Reshaping a nanobody against a Nocardiopsis response regulator

The starting design is a 126-residue nanobody that sits against a largely helical surface of a response regulator transcription factor from Nocardiopsis. All structures and outcomes here are model predictions; none comes from an experiment.

Target sequence: MQTHPWSPYAGPPLCPEAVEDLTERELQVLLLVASGYSNREISRRMTVTERTVKAHITRIFEKLGVESRVQAALTFVVSRCPACSALVAHDRAAADTAREA

Starting nanobody: QVQLQESGGGLVQAGGSLRLSCAASGGKISFINKAWFRQAPGKAREFAAGINILGDYTDYEDSVKGRFTISRDNAKNTMYLQMNSLKPEDTAVYYCAATRYLSSAPLSTEGIYEYWGKGTQVTVSS

The predicted pose of the binder on its target:
């Protein structure tokens, strides 16, 4: 397994490409999550209930294959900054192999 | 192959209104900033209006402020340009443009947009 020199990211592989599977509503929520807003703040800003925000976040985590807000935020930033992807990526060949049956 | 598709152009008399639409087709791409640019005959393409995905920031070229309104419908992944009080100098090919990437540059910056439509003709007769 090859890593980039001095990459500090030691978490599970992220899949920035998965951001393209989000609806525009989900992308708005993810942008606000990555901006550091709480669910309450997101609900006020989007004029929806906190329950609706939580439902979007659950769906976002499922689509991105992540388990935490930090991982979701990193996935978003990397997907919107091509130069950043090398900092958090693992070998793409290894990721493709993991998806095969 | 993702393509942006403009619609709603045409011929209108001065003082009239048109509404342009821009939709993505041919695949999945999630854009975070979108804009309309226009190119009059013999002139450089210029910024008309821009909007971020949140819809809480819009920008307009000075000559269209108060007459044009940019908006979007996230459910339809469609951007609109409502053009009111049209003038003959608004005659141009109107292009929609969009980008996936974060940028610190203003929405008016042509170089930040990675996807462009083919354009729709708007002609305003006096």
């Amino acid at each position: 397994m090859q890593t980039h020199p001095w990459s500090p990211y030691a978490g599970p592989p992220l899949c920035p490409e998965a951001v393209e599977d989000l609806t525009e509503r989900e992308l708005q929520v993810l942008l606000l999550v990555a901006s550091g807003y709480s669910n309450r703040e997101i609900s006020r800003r989007m004029t929806v209930t906190e329950r609706t925000v939580k439902a979007h976040i659950t769906r976002i985590f499922e689509k991105l294959g992540v388990e935490s807000r930090v991982q979701a935020a990193l996935t978003f930033v990397v997907s919107r900054c091509p130069a950043c992807s090398a900092l958090v990526a693992h070998d793409r060949a290894a990721a493709d192999t993991a998806r095969e049956a | 192959q993702v393509q942006l598709q403009e619609s709603g152009g045409g011929l209108v008399q001065a003082g009239g209104s048109l509404r342009l639409s821009c939709a993505a087709s041919g695949g999945k791409i999630s854009f975070i900033n979108k804009a309309w640019f226009r190119q009059a005959p013999g002139k450089a393409r210029e910024f008309a209006a821009g909007i971020n995905i949140l819809g809480d920031y819009t920008d307009y070229e000075d000559s269209v402020k108060g007459r044009f309104t940019i908006s979007r419908d996230n459910a339809k992944n469609t951007m609109y340009l409502q053009m009111n009080s049209l003038k003959p100098e608004d005659t141009a090919v109107y292009y929609c443009a969009a980008t996936r990437y974060l940028s610190s540059a203003p929405l008016s910056t042509e170089g930040i947009y990675e996807y462009w439509g083919k354009g729709t003709q708007v002609t305003v007769s006096s």

Numbering runs sequentially along each chain, and residues belong to the nanobody unless marked as the target's. In CDR1, K28 forms a salt bridge with target D21, S30 hydrogen-bonds to target E20 and R80, and I32 leans on target R80. In CDR2, I53 and L54 cover target L27, Q28, L31 and L32, while D56 pairs with target R45. CDR3 residues R100, Y101 and L102 gather around target R80, and framework N74 meets target E24. This design is the first running best.

What does I29V+S30G+K34P do to CDR1? I29 grazes target E20, S30 bonds through its backbone to target E20 and R80, and K34 has no stable contact.

Result: Computed binding goes down sharply, and the model cannot place the variant reliably. Glycine adds flexibility and proline restricts the backbone, so the loop may lose its shape.

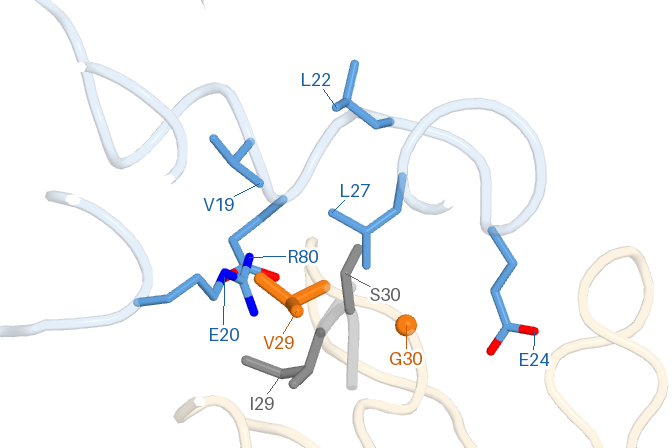
S30G and I29V overlaid on the earlier pose near target E20, E24 and R80, with old side chains gray, new ones orange and target residues blue. Throughout, dashed lines are the polar contacts of just the one model drawn; the description keeps to bonds found in a majority of the models.

How does S30A+R100S+Y101R fare? S30 and R100 both make backbone hydrogen bonds to target R80, and Y101 rests against target R80 and P82.

Result: The modelled interface deteriorates badly, leaving no trustworthy pose. An arginine at 101 might repel target R80, but the changes cannot be separated.

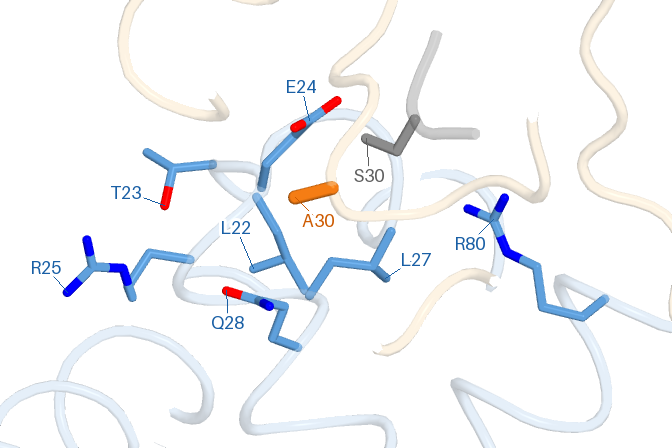
S30A overlaid on the earlier pose near target L22, E24, L27 and R80.

What follows from I53V alone? I53, in CDR2, lies against target L27 and Q28 and makes a backbone hydrogen bond to the latter.

Result: The change is predicted to weaken binding, and the pose becomes uncertain. Valine is one carbon smaller and probably covers target L27 less well.

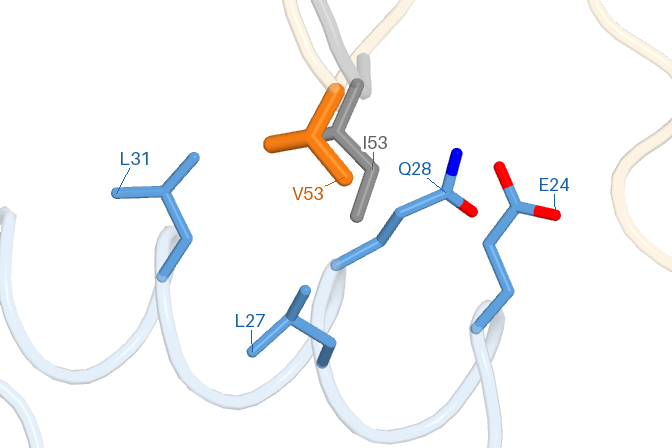
I53V beside target E24, L27, Q28 and L31.

What about R100S alone? R100, in CDR3, touches the target through its backbone hydrogen bond to target R80.

Result: The variant underperforms heavily in silico, with no dependable placement. Serine could make the same backbone bond, so that contact does not explain the loss. The arginine's charge or length may matter.

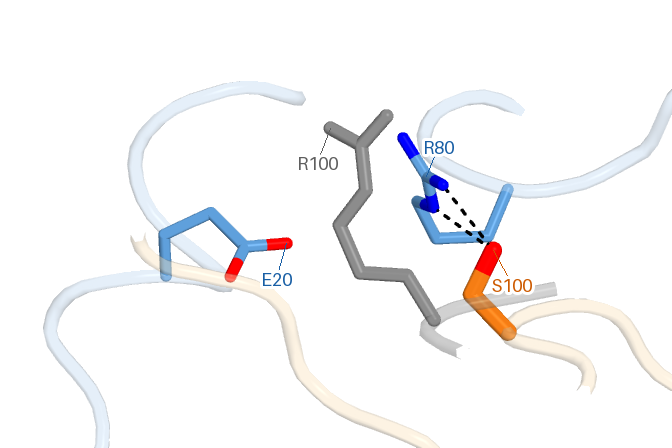
R100S with target E20 and R80.

What happens with S30L? The small, polar S30 uses its backbone to bond with target E20 and R80.

Result: Computed binding goes up, and S30L becomes the running best. L30 keeps those bonds and also nestles against target L22 and L27. Burying this nonpolar surface probably accounts for the gain.

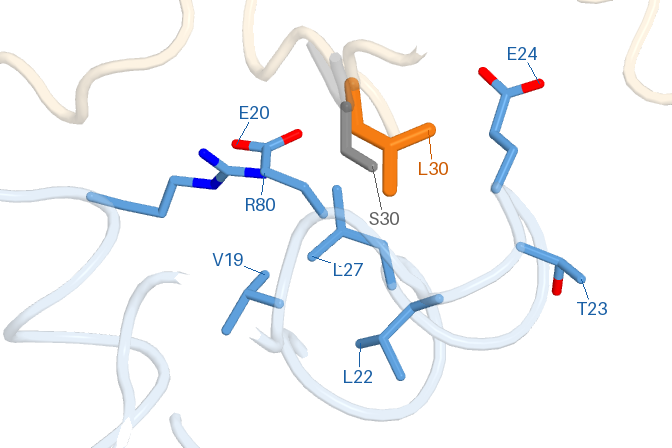
S30L among target E20, L22, L27 and R80.

How does I53F+L54K+Y101K compare? I53 contacts target L27 and Q28, L54 contacts target Q28, L31 and L32, and Y101 contacts target R80 and P82.

Result: The modelled interface deteriorates severely, and no credible pose emerges. Lysines beside target leucines and an arginine could be costly, as could crowding by phenylalanine.

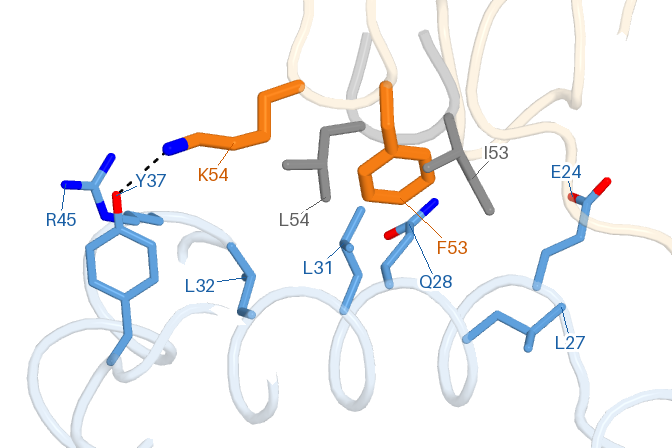
I53F and L54K near target L27, Q28, L31 and L32.

What comes of I29P+L30S+L54G? I29 brushes target E20, L30 sits against target L22 and L27, and L54 spans target Q28, L31 and L32.

Result: The variant outperforms the running best in silico and replaces it. P29 lightly touches target E20 and E24, and G54 only skims target Q28. The restored S30 bonds to the backbone of target L22 and rests on target E24, with which F31 and N74 gain backbone hydrogen bonds. I32 moves from target R80 to L27, while I53 loses its bond to target Q28 and L102 stops leaning on target R80. The nanobody seems to settle differently, possibly through a stiffer CDR1 and slimmer CDR2, though no single change can be credited.

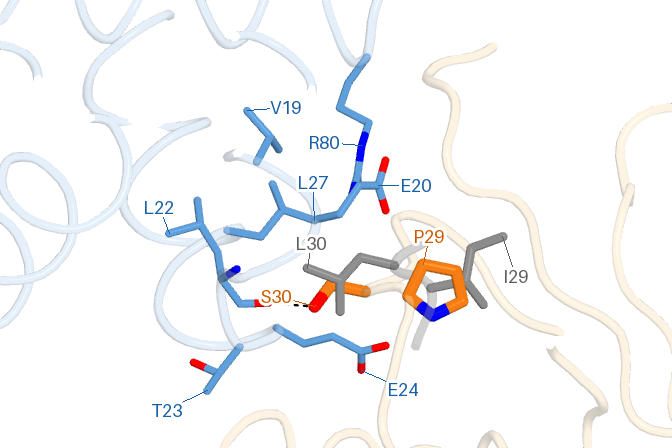
L30S and I29P near target E20, L22, E24 and L27.

What is the effect of I32V+G54L+Y101L? I32 now lies against target L27 and F76, G54 skims target Q28, and Y101 covers target R80 and P82.

Result: Computed binding goes down. L54 regains target L31 and L32, but V32 only grazes target L27 and R80, and L101 keeps just target P82. S30 gains a bond to the backbone of target E24, while N74 loses its own and its contact with target R25. Thinner packing at 32 and 101 may contribute.

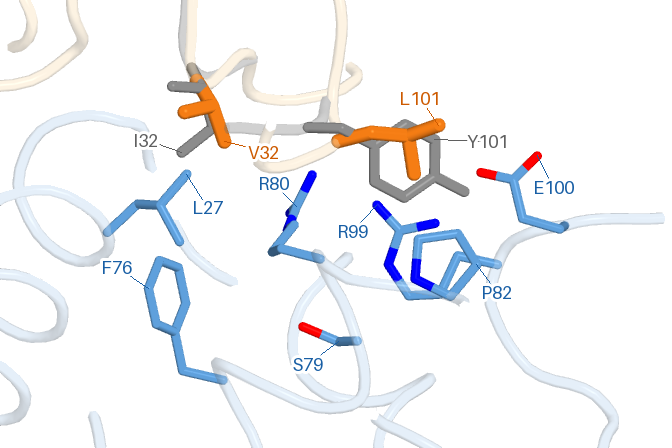
Y101L and I32V near target L27, F76, R80 and P82.

How does R100Y+Y101E do? In the running best, R100 forms a salt bridge with target E20 and lies along target R80, next to Y101 on target R80 and P82.

Result: The pair is predicted to weaken binding greatly, and the model finds no reliable pose. Trading a positive charge for a negative one near acidic target E20 is a plausible cause.

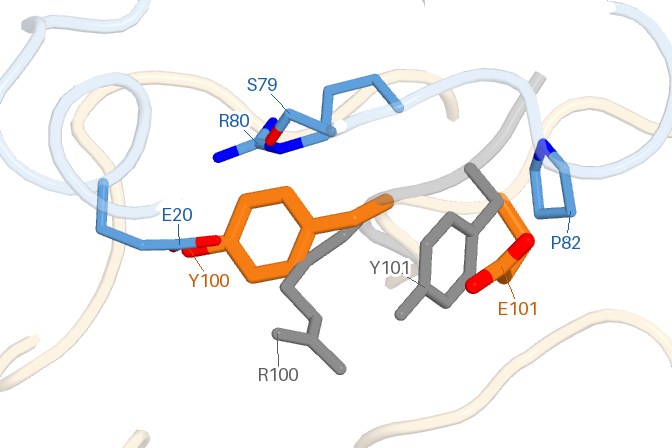
R100Y and Y101E overlaid on the earlier pose near target E20, R80 and P82.

And P29L+R100S? P29 lightly touches target E20 and E24, while R100 pairs with target E20 and contacts target R80.

Result: Computed binding goes down steeply, without a convincing pose. R100S was damaging alone and could explain this, leaving the role of P29L unknown.

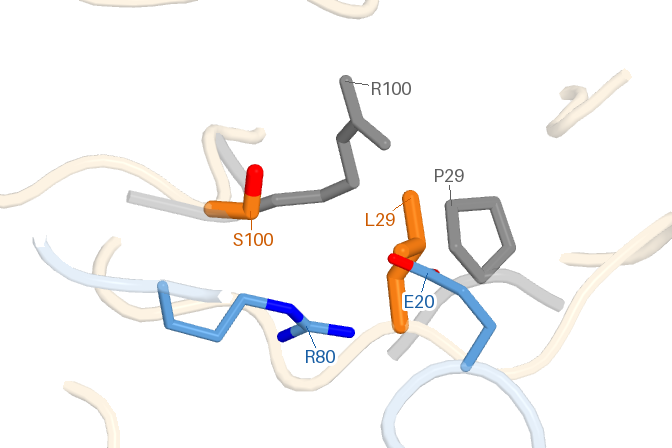
R100S and P29L overlaid on the earlier pose with target E20 and R80.

What does P29I+G55E bring? P29 sits at the edge of target E20 and E24, and G55, in CDR2, has no lasting contact.

Result: The modelled interface deteriorates markedly. I29 grazes target E20, E55 grazes target Q28, and S30 no longer rests on target E24. I32 and L102 lean on target R80 again, and D56 pairs with target R45. This resembles the starting arrangement, so the changes may undo the earlier resettling.

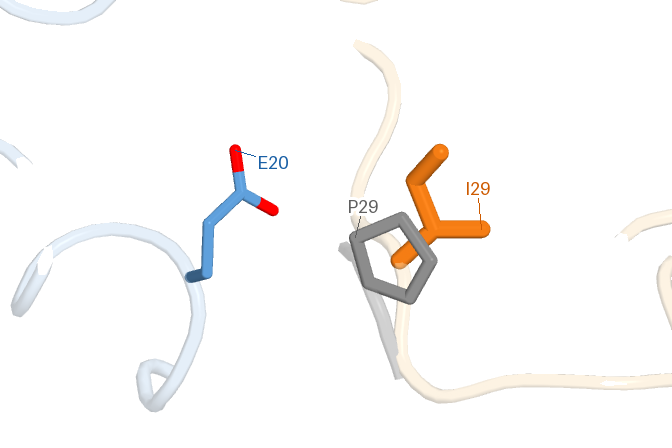
P29I beside target E20.

Where does F31N+I53L+Y101P lead? F31 makes a backbone hydrogen bond to target E24, I53 contacts target L27 and Q28, and Y101 contacts target R80 and P82.

Result: It underperforms by a wide margin in silico and has no settled pose. Two aromatic rings disappear and proline may distort CDR3, but no change is isolated.

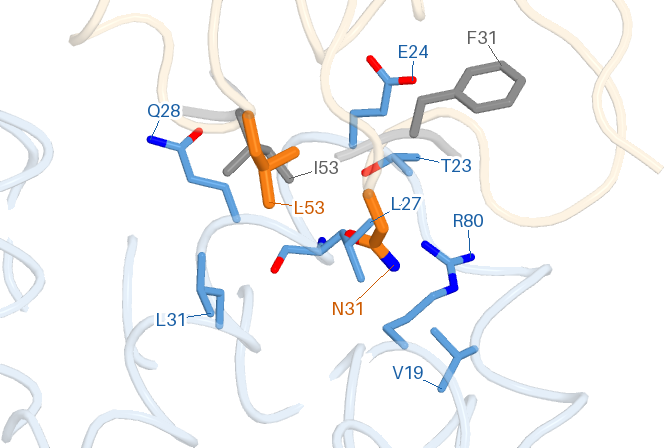
I53L and F31N overlaid on the earlier pose near target E24, L27 and Q28.

What happens with N33D+Y57R? Neither N33 in CDR1 nor Y57 in CDR2 makes steady contact with the target.

Result: The modelled interface improves, and both changes join the running best. D33 and R57 also make no steady contact, so contacts do not explain the gain. An indirect effect on loop shape is possible.

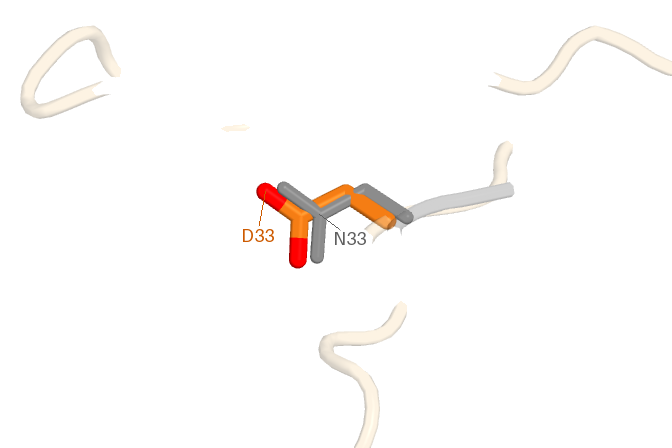
N33D, with no target residue close enough to be drawn.

How does S30H fare? S30 now bonds to the backbone of target L22 and E24, rests on the latter, and bonds through its own backbone to target R80.

Result: The change is predicted to weaken binding severely, and the placement becomes unreliable. Size alone is an incomplete explanation, since leucine helped in the starting design. A rigid, polar ring may suit neither serine's bonds nor leucine's packing.

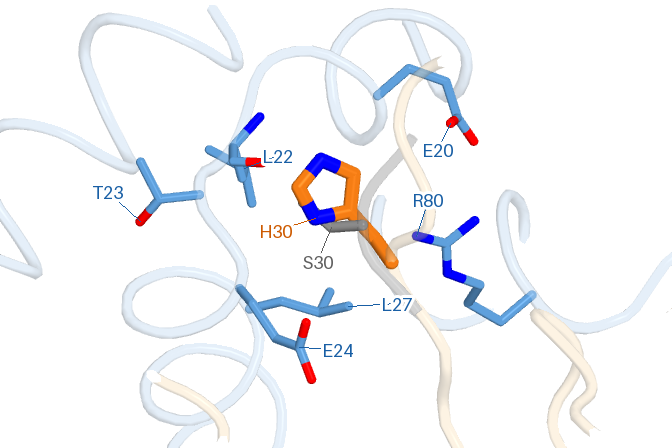
S30H among target L22, E24, L27 and R80.

What does Y101E do alone? The Y101 ring lies against target R80 and P82.

Result: Computed binding goes down. E101 merely brushes target R80. Although I53 gains target L31, S30 loses its bond to target R80 and I32 leaves target L27 and F76. An opposite charge apparently cannot replace the ring's broad contact.

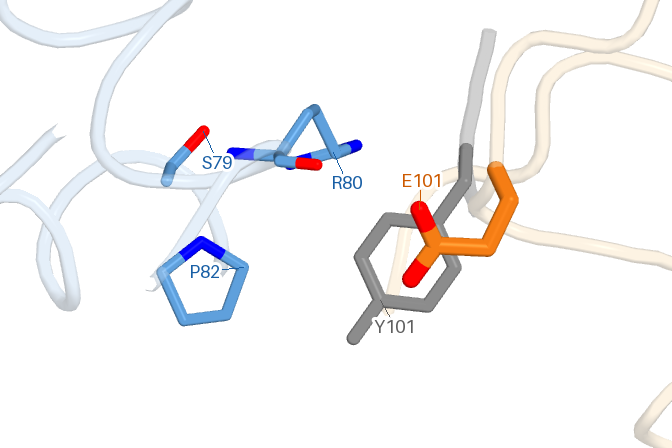
Y101E near target S79, R80 and P82.

What does R100S do in this background? R100 pairs with target E20, lies along target R80 and bonds to it through the backbone.

Result: The modelled interface deteriorates drastically, with no secure pose. Serine offers neither charge nor reach, which probably explains its poor showing in both backgrounds.

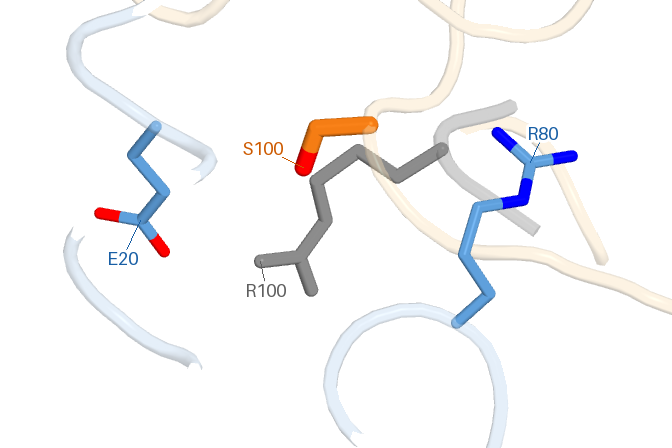
R100S beside target E20 and R80.

How does S30N+Y101F compare? S30 bonds to target L22, E24 and R80, while Y101 covers target R80 and P82.

Result: The variant underperforms substantially in silico. F101 keeps the ring's contacts, but N30 bonds instead to the backbone of target V19, E20 and L22 and touches target L27. K28 gains contact with target E20, while R100 stops resting on target R80 and L102 leaves target F76. The rearrangement makes S30N the likelier cause, though it is not tested alone.

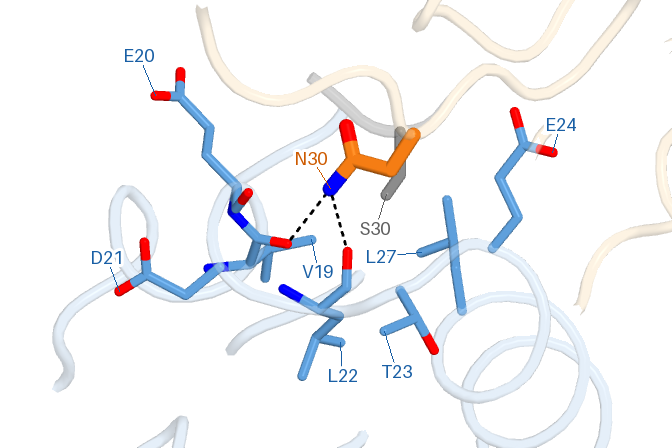
S30N near target V19, E20, L22 and L27.

What follows from F31I+K34S+G54P? F31 bonds through its backbone to target E24, K34 now forms a salt bridge with that same residue, and G54 skims target Q28.

Result: Computed binding goes down a long way, and the pose is unresolved. Losing the salt bridge or constraining CDR2 with proline could each contribute.

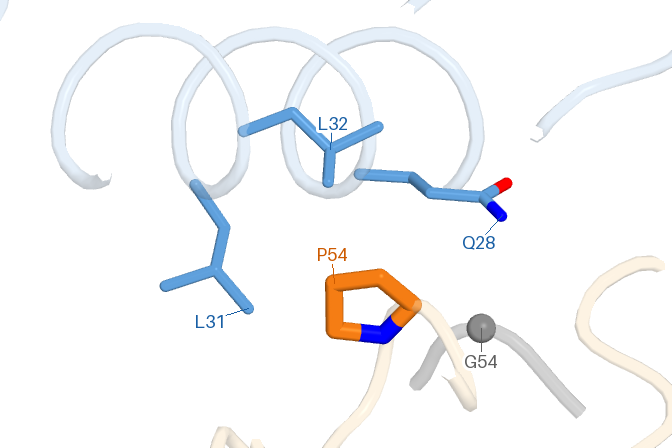
G54P near target Q28, L31 and L32.

What about I32D+R100K+L102F? I32 contacts target L27 and F76, and R100 engages target E20 and R80. L102 touches target F76 and bonds backbone to backbone with target R80.

Result: These changes are predicted to weaken binding greatly, with no reliable pose. Aspartate against nonpolar residues is a likely penalty, so the variant says little about lysine at 100 or phenylalanine at 102.

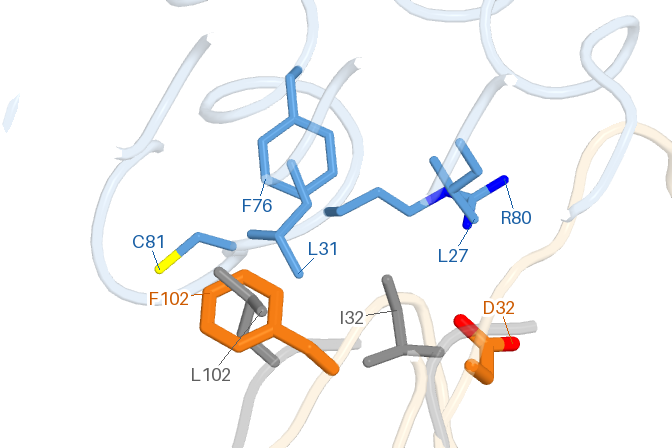
L102F and I32D overlaid on the earlier pose near target L27, F76 and R80.

The best design overall carries I29P+N33D+L54G+Y57R. It far outperforms the start in silico, and its interface is predicted with confidence.

Final nanobody: QVQLQESGGGLVQAGGSLRLSCAASGGKPSFIDKAWFRQAPGKAREFAAGINIGGDRTDYEDSVKGRFTISRDNAKNTMYLQMNSLKPEDTAVYYCAATRYLSSAPLSTEGIYEYWGKGTQVTVSS

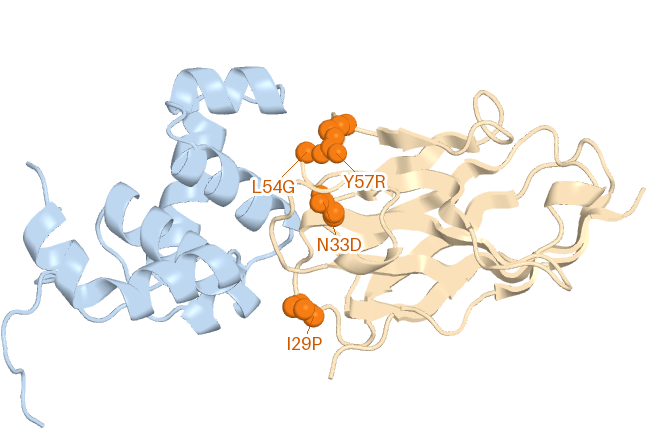
The whole final complex, with the target pale blue, the binder pale orange and side chains that differ from the start as orange spheres.

For this target, the predictions favor positive charges facing its acidic residues: K28 at target D21, K34 and framework R72 at target E24, and R100 at target E20. Arginine at 100 has the strongest support from single changes. Hydrogen bonds from S30, F31 and framework N74 and N77 hold the target's stretch from L22 to Q28. Serine suits position 30 in the final arrangement, although leucine is favored in the starting one.

The predictions also favor nonpolar cover for target L27 and F76, supplied by I32, I53 and L102, and tyrosine at 101 across target R80 and P82. P29 with G54, and D33 with R57, are supported only in combination. They argue against serine at 100, valine at 53, glutamate at 101 and histidine at 30, each of which lowers computed binding on its own.